Antibody Fv designs against an AraC-like ligand binding domain

A lysine on one of the target's strands meets both chains of the starting antibody, with an isoleucine against its side chain and an aspartate paired with its charge. The target is an AraC-like ligand binding domain-containing protein from Mucilaginibacter, possibly just one domain of it.

Target sequence: MNTLTPFNMTELLHNDHYKIATIELAAGTNMPRHFSDCEGFLIVEKGSALLIYPGQTFELSSGSNLSIPPNEHHLIKVIEDFKAYLVLGNKSSVTFPNLS

Starting Fv: VH: DVQLQESGPSLVKPSQTLSLTCSVTGDSVTNIVLSWIRKFPGNRLEYMGYVTPSGKTLYNPSLKSRISITRDTSKNQYYLDLNSVTTEDTATYYCANIKLDYWGQGTLVTVSA VL: DIVLTQSPATLSVTPGNSVSLSCRASQSVNAKLHWYQQKSHESPRLLIKFVSTRESGIPSRFSGSGSGTDFTLSINSVETEDFGMYFCQQDYKNPPTFGGGTKLEIK

Predicted starting complex, target first:
């Protein structure tokens, strides 16, 4: 399957309560600036990245896990080939305000 | 307030290693992601790379064979080593945070025989 | 590498007049395009982030616009303290890159 998204995101599970997706990004790339309308939970399997908010930057590595606040713009800059899982509410949406 | 200040020799001979230190001072400032940038004569800016608090790095590919960025988090100091310099490495060197919204004053390094 | 081409290289202006500085990217930068000012003997100063968002403390006479590969920094009613170098910068792909700069000077 040829994906047209700016990053590799694959849905693993979507039920009546939540959905789980994987995110895979190569070193030196990033996700576009974005936000979600609900709280998410990010679990890093491998690699490393920076999670950048307007006021703070978090370093992510294998085993990192953290809550992603709703409605806050952030971006991810990848340091080493990165794979993570993102858990979201089953009706959540993600907005990329600057993607044309 | 957070302050970044570059220090090191102002003159380096060709083929040697250019070594600079960025010192971070100020209230409650620890463990930042630190970038190095340089400005050549003629006003061209080049992003060199960064180092994270855990020591992970991402370098400009054009410099990858010669560059090392390291840190000592206990001292809030960050280091740039650039190997095998030539006169083309003459530039003003800056440290800055990852977002490039906070910069040091810069230090001019001249590479000359 | 993503090449940012700034034009004009030099822009002469009488204080009080308005100007526009151009930055063109060799490919889409996904709105990760920022503008910096650098005056003589100073460090670069972030003016505009993400195409159009003014950094805190930057006067409202500075504004940014554009999309895709074409971006503009506008200075409405240039003041004497505005003379100096202006750089665009992309942070979409490694390595981050800067444009060659536009020198804003007094006419």
């Amino acid at each position: 399957m040829n994906t047209l998204t700016p990053f590799n995101m694959t849905e693993l599970l979507h039920n009546d309560h939540y959905k789980i997706a994987t995110i895979e990004l190569a070193a030196g790339t990033n996700m576009p600036r974005h936000f979600s309308d609900c709280e998410g939970f990010l679990i890093v399997e491998k690699g490393s990245a920076l999670l950048i908010y307007p006021g703070q930057t978090f370093e992510l590595s294998s085993g990192s896990n953290l809550s992603i606040p709703p409605n806050e713009h952030h971006l991810i800059k990848v340091i080493e080939d990165f794979k993570a899982y993102l858990v979201l509410g089953n009706k959540s949406s993600v907005t990329f305000p600057n993607l044309s | 307030d957070v302050q970044l200040q570059e220090s090191g020799p102002s003159l380096v001979k060709p083929s040697q290693t250019l070594s600079l230190t960025c010192s971070v001072t100020g209230d409650s400032v620890t463990n930042i992601v630190l970038s190095w940038i340089r400005k050549f004569p003629g006003n061209r800016l080049e992003y060199m790379g960064y180092v994270t608090p855990s020591g992970k790095t991402l370098y400009n590919p054009s410099l990858k064979s010669r560059i090392s960025i390291t840190r000592d988090t206990s001292k809030n100091q960050y280091y740039l080593d650039l190997n095998s310099v030539t006169t083309e490495d003459t530039a003003t060197y800056y440290c800055a945070n990852i977002k490039l919204d906070y910069w040091g004053q810069g230090t001019l390094v001249t590479v000359s025989a | 590498d993503i090449v940012l081409t700034q034009s004009p290289a030099t822009l002469s202006v009488t204080p009080g007049n308005s100007v526009s500085l151009s930055c063109r990217a060799s490919q889409s930068v996904n709105a990760k395009l920022h503008w910096y000012q650098q005056k003589s003997h100073e460090s670069p100063r972030l003016l505009i982030k993400f195409v159009s968002t003014r950094e805190s403390g930057i006067p409202s006479r500075f504004s940014g616009s554009g999309s895709g590969t074409d971006f503009t920094l506008s200075i409405n009613s240039v003041e004497t303290e505005d003379f100096g170098m202006y750089f665009c910068q992309q942070d979409y792909k490694n390595p981050p890159t800067f444009g060659g700069g536009t020198k804003l000077e007094i006419k």

All structures here are predicted, and every effect comes from comparing modelled interfaces, with nothing measured. Antibody residues are marked heavy or light and numbered sequentially along each chain.

That lysine is target Lys77, and its partners are heavy Ile98 and light Asp91. The heavy chain also covers the target's hydrophobic Leu50, Ile52 and Ile79 and reaches its acidic Glu59 and Glu80. The light chain lies along target Gly28 to Arg33. The starting design is the first running best.

Candidate 1. With arginine in place of heavy Val33, leucine in place of heavy Lys99 and phenylalanine in place of light Tyr92, predicted binding is greatly reduced. The model cannot place this variant reliably, so only the old contacts offer clues. Val33 rests on target Leu50, an awkward spot for a long, charged side chain. Lys99 lies against target Ile52 and hydrogen bonds to the backbone of target Pro54, which a leucine side chain cannot do. Tyr92 bonds to target Asn30 through its backbone, which phenylalanine could in principle preserve.

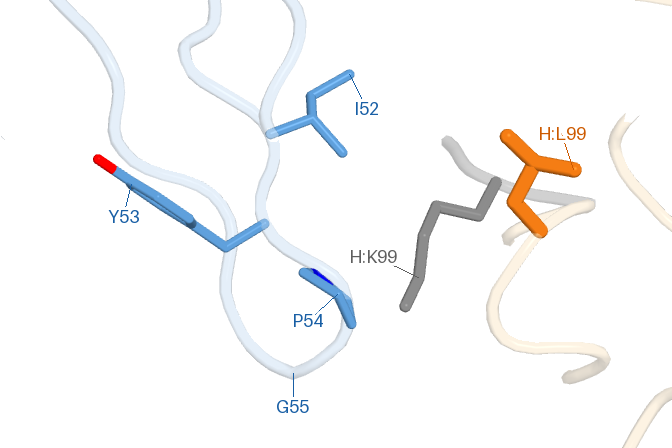
Leucine in place of heavy Lys99, laid onto the earlier pose near target Ile52 and Pro54, with the old side chain gray, the new one orange and target residues blue. The close-ups each come from a single predicted structure, whose polar contacts are dashed; some don't hold up in repeat predictions, and the text doesn't count them.

Candidate 2. Glycine in place of light Asn30 and phenylalanine in place of light Asn94 have a positive predicted effect. Gly30 gives up the asparagine's contact with target Pro32. Phe94 keeps both the backbone-to-backbone hydrogen bond and the packing with target Gly28. A glycine leaves the strand exposed, so a flat ring may cover it well, though the two edits are not separated here. Both carry forward in the new running best.

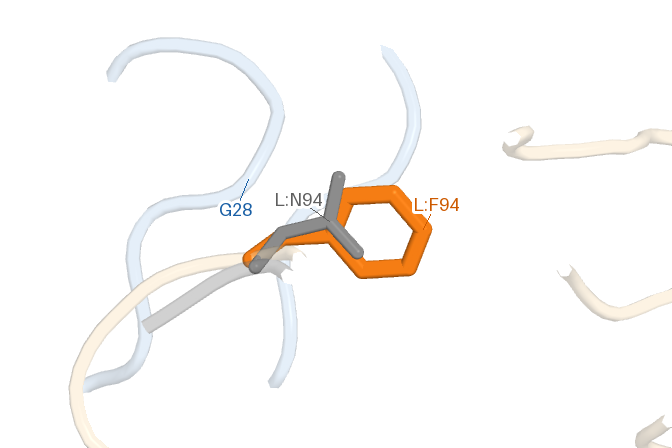
Phenylalanine in place of light Asn94, beside target Gly28.

Candidate 3. Asparagine in place of heavy Ser54, glycine in place of heavy Lys99 and leucine in place of light Phe50 send computed binding sharply down. No dependable complex emerges. In the running best, Ser54 hydrogen bonds to target Glu59 through both backbone and side chain, and Phe50 lies against target Arg33 and Leu75. The edits remove that hydroxyl, that ring and the side chain that reaches target Pro54, and any of these losses could matter.

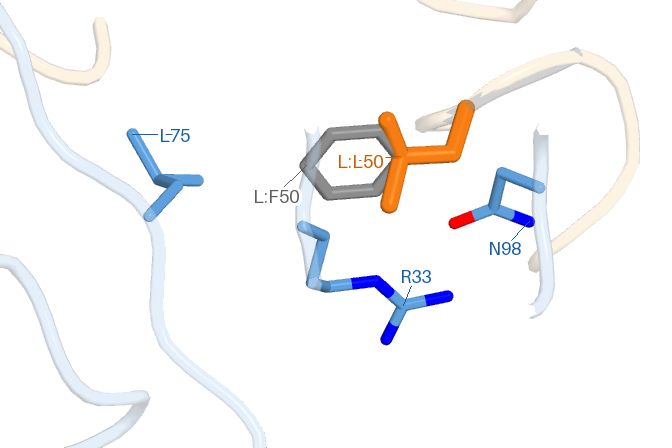
Leucine in place of light Phe50, laid onto the earlier pose near target Arg33, Leu75 and Asn98.

Candidate 4. Glycine in place of heavy Ser54, together with proline in place of heavy Ile98, is expected to hurt badly. The binding position becomes uncertain. Ile98 normally fits among target Leu50, Ile52 and Lys77, whereas proline reaches less far and constrains the loop backbone. Glycine also has no hydroxyl to offer target Glu59.

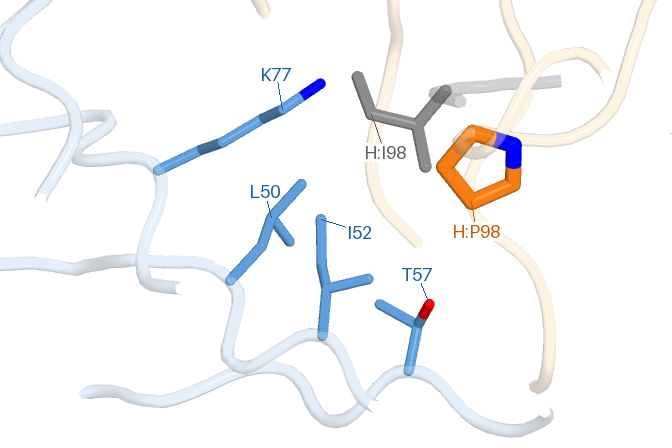
Proline in place of heavy Ile98, with target Leu50, Ile52, Thr57 and Lys77.

Candidate 5. With glutamate in place of light Thr53, predicted binding is essentially unchanged. Threonine has no lasting contact with the target, while glutamate forms a salt bridge with target Arg33. Elsewhere, heavy Ile98 loses its contact with target Lys77. That loss may offset the gain, or the charge pair may be worth little in competition with water. The edit is not kept at this stage.

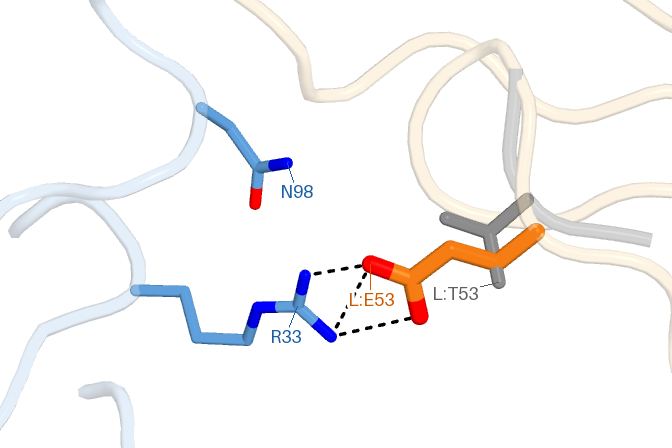
Glutamate in place of light Thr53, near target Arg33 and Asn98.

Candidate 6. For arginine in place of heavy Leu58, glutamate in place of light Asp91 and serine in place of light Tyr92, the predicted effect is strongly negative. The model finds no trustworthy arrangement. Leu58 and Tyr92 only graze the target in the running best, but Asp91 makes a salt bridge with target Lys77 and a backbone hydrogen bond to target Asn30. Glutamate keeps the charge, yet its extra carbon may misplace it. Arginine could also crowd target Val78 and Ile79.

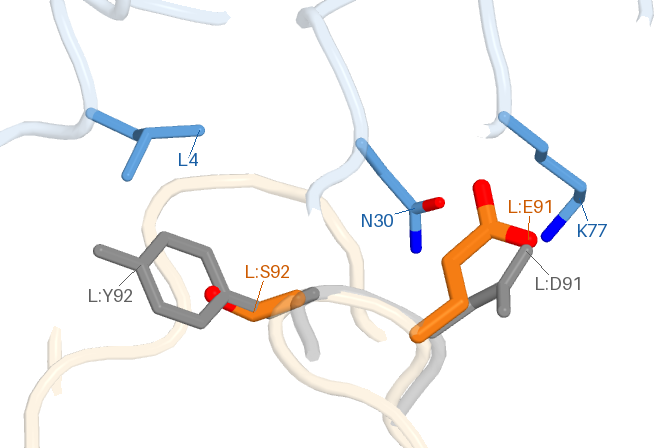
Glutamate in place of light Asp91 and serine in place of light Tyr92, laid onto the earlier pose near target Asn30 and Lys77.

Candidate 7. Leucine in place of light Phe94 makes computed binding go down. Leucine only brushes target Gly28, and the backbone hydrogen bond there disappears. Light Lys32 also loses its bond to the backbone of target Met31, and heavy Lys56 trades its salt bridge with target Glu80 for simple contact. This lone edit suggests that hydrophobicity is not enough at position 94, where shape seems to affect how the backbone sits. Phe94 stays.

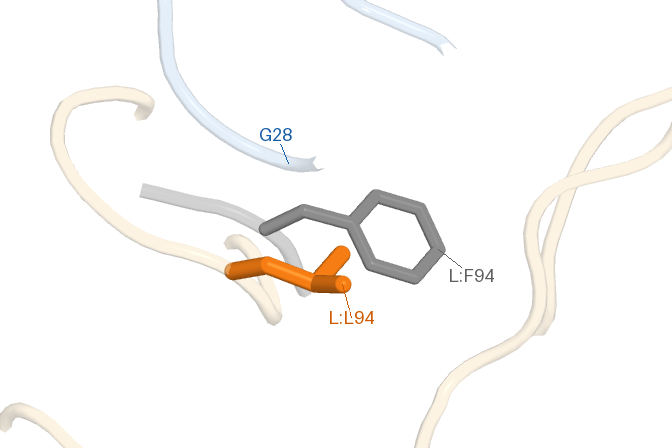
Leucine in place of light Phe94, beside target Gly28.

Candidate 8. With glycine in place of light Ala31, glutamate in place of light Thr53 and tryptophan in place of light Tyr92, predicted binding is improved. Where tyrosine hardly meets target Asn30, Trp92 makes a backbone hydrogen bond to it and lies against both it and target Pro32. Glu53 pairs with target Arg33 again, and Gly31 keeps only a faint contact with target Asn98. Light Lys32 moves its hydrogen bond from target Met31 to target Asn30 and now sits close to target Lys77, a like charge.

Since Glu53 alone makes little difference, the broad tryptophan ring is a plausible source of the gain, but it is not tested alone. All three edits enter the running best.

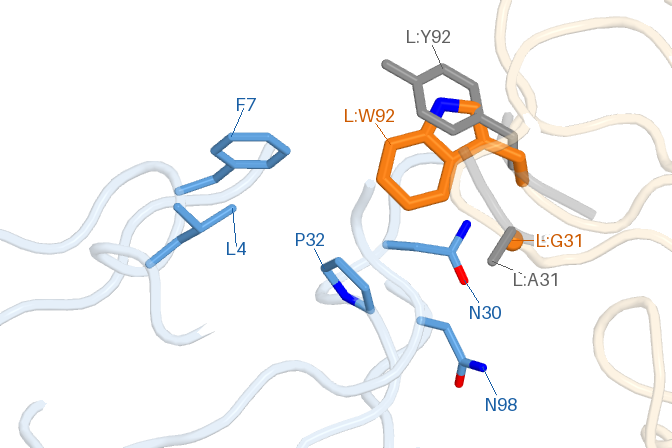
Tryptophan in place of light Tyr92 and glycine in place of light Ala31, near target Asn30, Pro32 and Asn98.

Candidate 9. Valine in place of heavy Thr57 and arginine in place of heavy Lys99 are expected to hurt. Valine skims target Ile79 as threonine does, and arginine keeps both the contact with target Ile52 and the bond to the backbone of target Pro54. The contacts do not explain the decline, and neither edit is kept.

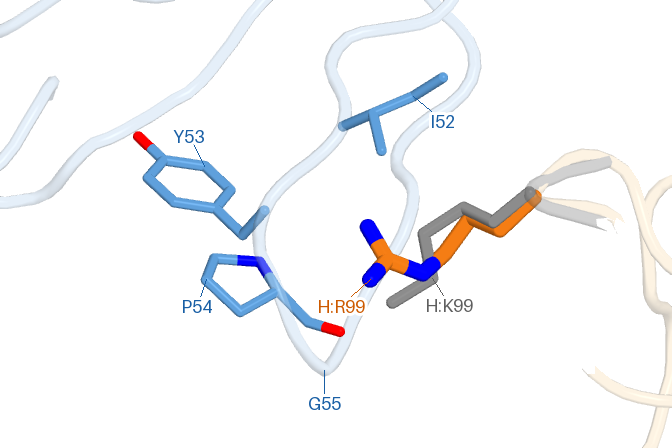
Arginine in place of heavy Lys99, near target Ile52, Tyr53, Pro54 and Gly55.

Candidate 10. Arginine in place of heavy Thr52, asparagine in place of heavy Pro53 and isoleucine in place of heavy Lys56 have a large negative predicted effect. The Fv has no reliable placement. Thr52 hydrogen bonds to target Glu59 at close range, so arginine may be too long despite its complementary charge. Isoleucine cannot reproduce the salt bridge from Lys56 to target Glu80, and losing the proline may loosen the loop that carries both contacts.

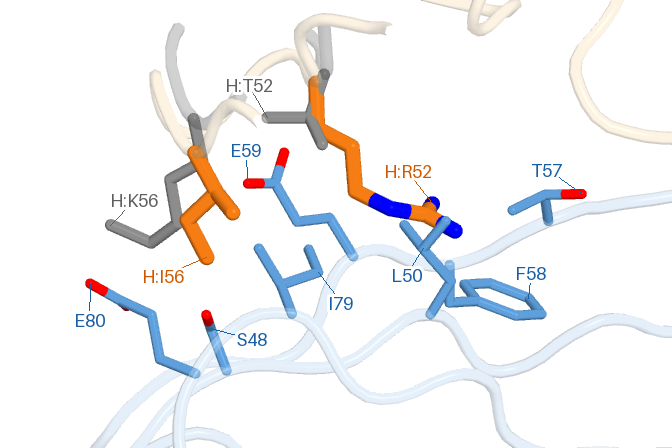
Isoleucine in place of heavy Lys56 and arginine in place of heavy Thr52, laid onto the earlier pose near target Ser48, Glu59 and Glu80.

Candidate 11. Computed binding goes down with threonine in place of heavy Ser54, valine in place of heavy Ile98 and tyrosine in place of light Phe50. Threonine keeps both hydrogen bonds to target Glu59 and adds some packing. Valine, one carbon smaller than isoleucine, loses target Ile52 and Lys77 and scarcely reaches target Leu50. Tyrosine stays on target Arg33 but exchanges target Leu75 for Asn98, while light Trp92 stops lying against target Asn30. Thinner hydrophobic contact is a likely cause, though no single edit can be blamed.

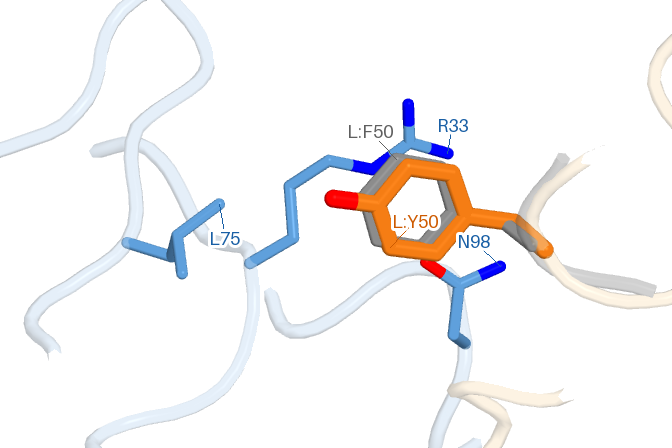
Tyrosine in place of light Phe50, near target Arg33, Leu75 and Asn98.

Candidate 12. With phenylalanine in place of heavy Leu58, aspartate in place of light Glu53 and histidine in place of light Asp91, predicted binding is reduced by a wide margin. The modelled complex is too uncertain to read. Histidine removes the negative charge facing target Lys77, aspartate shortens the reach toward target Arg33, and phenylalanine adds bulk where leucine only just meets the target.

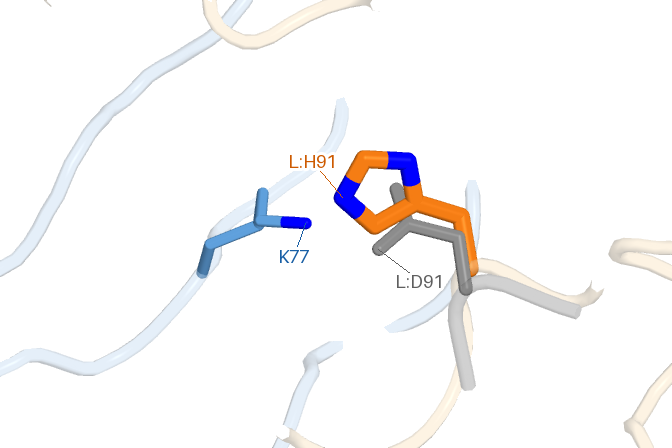
Histidine in place of light Asp91, laid onto the earlier pose beside target Lys77.

Candidate 13. Lysine in place of heavy Asn31 has a roughly neutral predicted effect. Neither residue makes a persistent contact with the target, so the added charge apparently finds no partner. The running best keeps the asparagine.

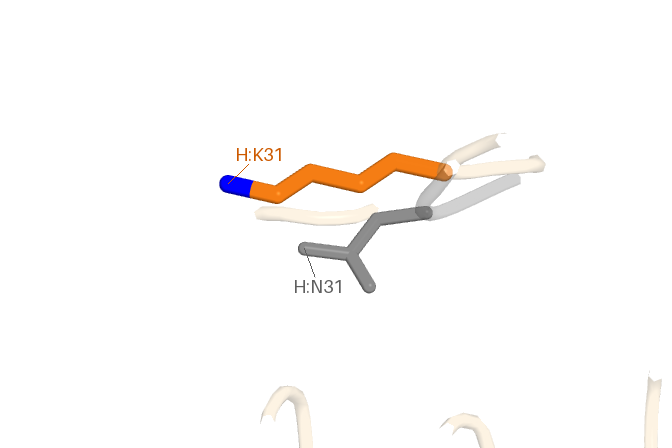
Lysine in place of heavy Asn31, with no target residue close enough to be drawn.

Candidate 14. Asparagine in place of heavy Lys56 and glutamate in place of light Asp91 make computed binding go far down. The model does not settle on a credible complex. The edits affect salt bridges on both chains: asparagine has no charge to offer target Glu80, and glutamate alters the reach to target Lys77. This glutamate also appears in candidate 6, which hints that length matters, although it has company both times.

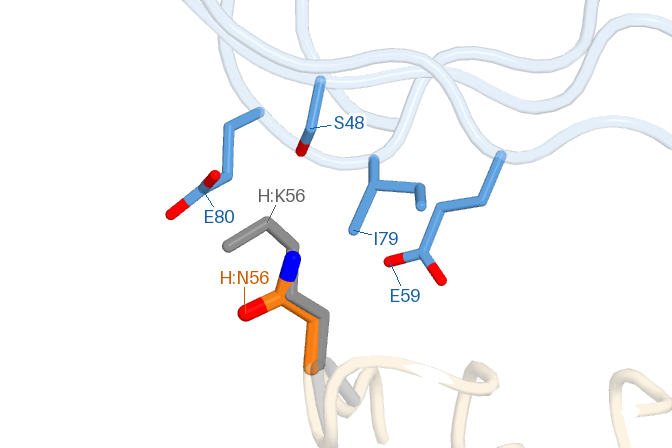
Asparagine in place of heavy Lys56, laid onto the earlier pose near target Ser48, Ile79 and Glu80.

Candidate 15. Leucine in place of light Phe50, glycine in place of light Glu53 and tyrosine in place of light Phe94 are expected to hurt a great deal. Leucine touches target Arg33 and Asn98 but leaves target Leu75, and glycine drops the salt bridge with target Arg33. Tyrosine still covers target Gly28, but without the backbone hydrogen bond. Light Lys32 also loses its bond to target Asn30, and light Trp92 its packing there. The light chain's hold seems to weaken at several points together.

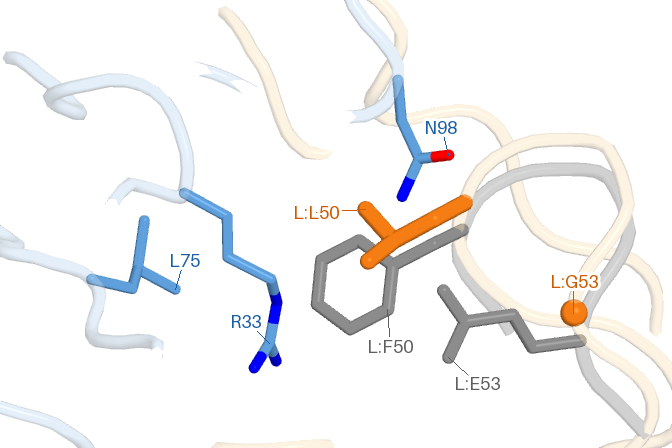
Leucine in place of light Phe50 and glycine in place of light Glu53, near target Arg33, Leu75 and Asn98.

Candidate 16. With serine in place of light Asp91 and leucine in place of light Phe94, the predicted effect is heavily negative. No convincing placement is found. Leucine at 94 is already unfavorable alone in candidate 7, and serine cannot form a salt bridge with target Lys77. The steeper drop here suggests that the aspartate contributes too, though the surrounding design has also changed.

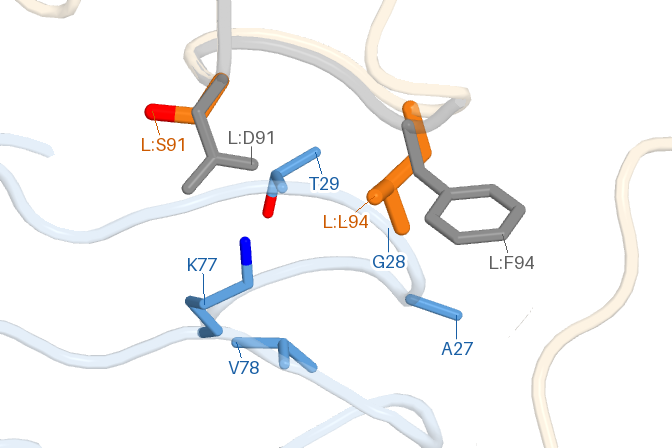
Leucine in place of light Phe94 and serine in place of light Asp91, laid onto the earlier pose near target Gly28 and Lys77.

Candidate 17. With alanine in place of light Lys32, computed binding goes up. The lysine hydrogen bonds to target Asn30 but also holds a positive charge near target Lys77. Alanine makes no regular target contact, and heavy Lys56 and light Trp92 lose some packing against target Glu80 and Asn30 respectively. Relief of charge repulsion probably outweighs these losses. The edit is carried forward.

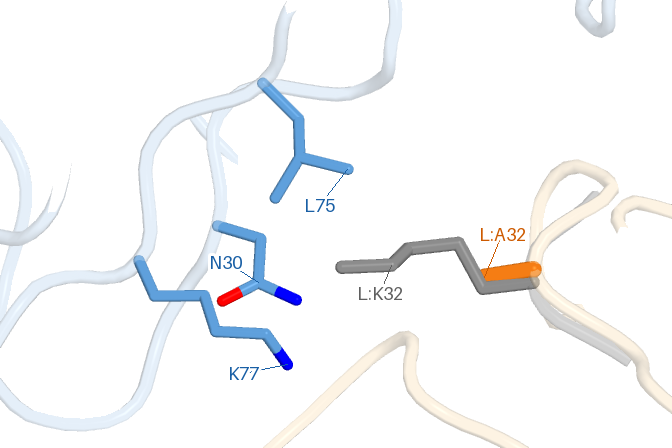
Alanine in place of light Lys32, near target Asn30, Leu75 and Lys77.

Candidate 17 is the best design overall, with a confidently modelled interface and predicted binding much improved over the start. Its heavy chain is unchanged, and its light chain carries Gly30, Gly31, Ala32, Glu53, Trp92 and Phe94.

Final Fv: VH: DVQLQESGPSLVKPSQTLSLTCSVTGDSVTNIVLSWIRKFPGNRLEYMGYVTPSGKTLYNPSLKSRISITRDTSKNQYYLDLNSVTTEDTATYYCANIKLDYWGQGTLVTVSA VL: DIVLTQSPATLSVTPGNSVSLSCRASQSVGGALHWYQQKSHESPRLLIKFVSERESGIPSRFSGSGSGTDFTLSINSVETEDFGMYFCQQDWKFPPTFGGGTKLEIK

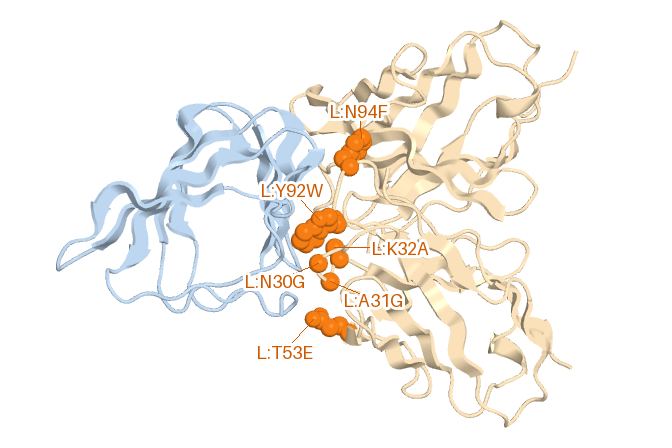
The whole final complex, with the target pale blue, the binder pale orange and the side chains that differ from the start as orange spheres.

Around target Lys77, the predictions favor a short acidic side chain at light 91 and a small, uncharged one at light 32. Along the neighboring surface they favor aromatic rings: light Phe94 over target Gly28 with its backbone bond intact, light Trp92 against target Pro6 and Pro32 with a backbone bond to target Asn30, and light Phe50 on target Arg33 and Leu75. Light Glu53 complements target Arg33 but brings no clear predicted gain alone.

On the heavy chain, the favored design covers target Leu50, Ile52 and Ile79 with Val33, Tyr50 and Ile98. It offers the small hydroxyl side chains of Thr52 and Ser54 to target Glu59, Lys56 to target Glu80, and Lys99 to the backbone of target Pro54. Support for these residues, and for light Asp91 and Phe50, comes from modelled contacts and combined edits, so their individual importance is uncertain.

The predictions argue most directly against leucine at light 94 and a positive charge beside target Lys77. More tentatively, they disfavor shrinking heavy Ile98, putting arginine where heavy Val33 or Thr52 sits, and disturbing the salt bridges to target Lys77 and Glu80.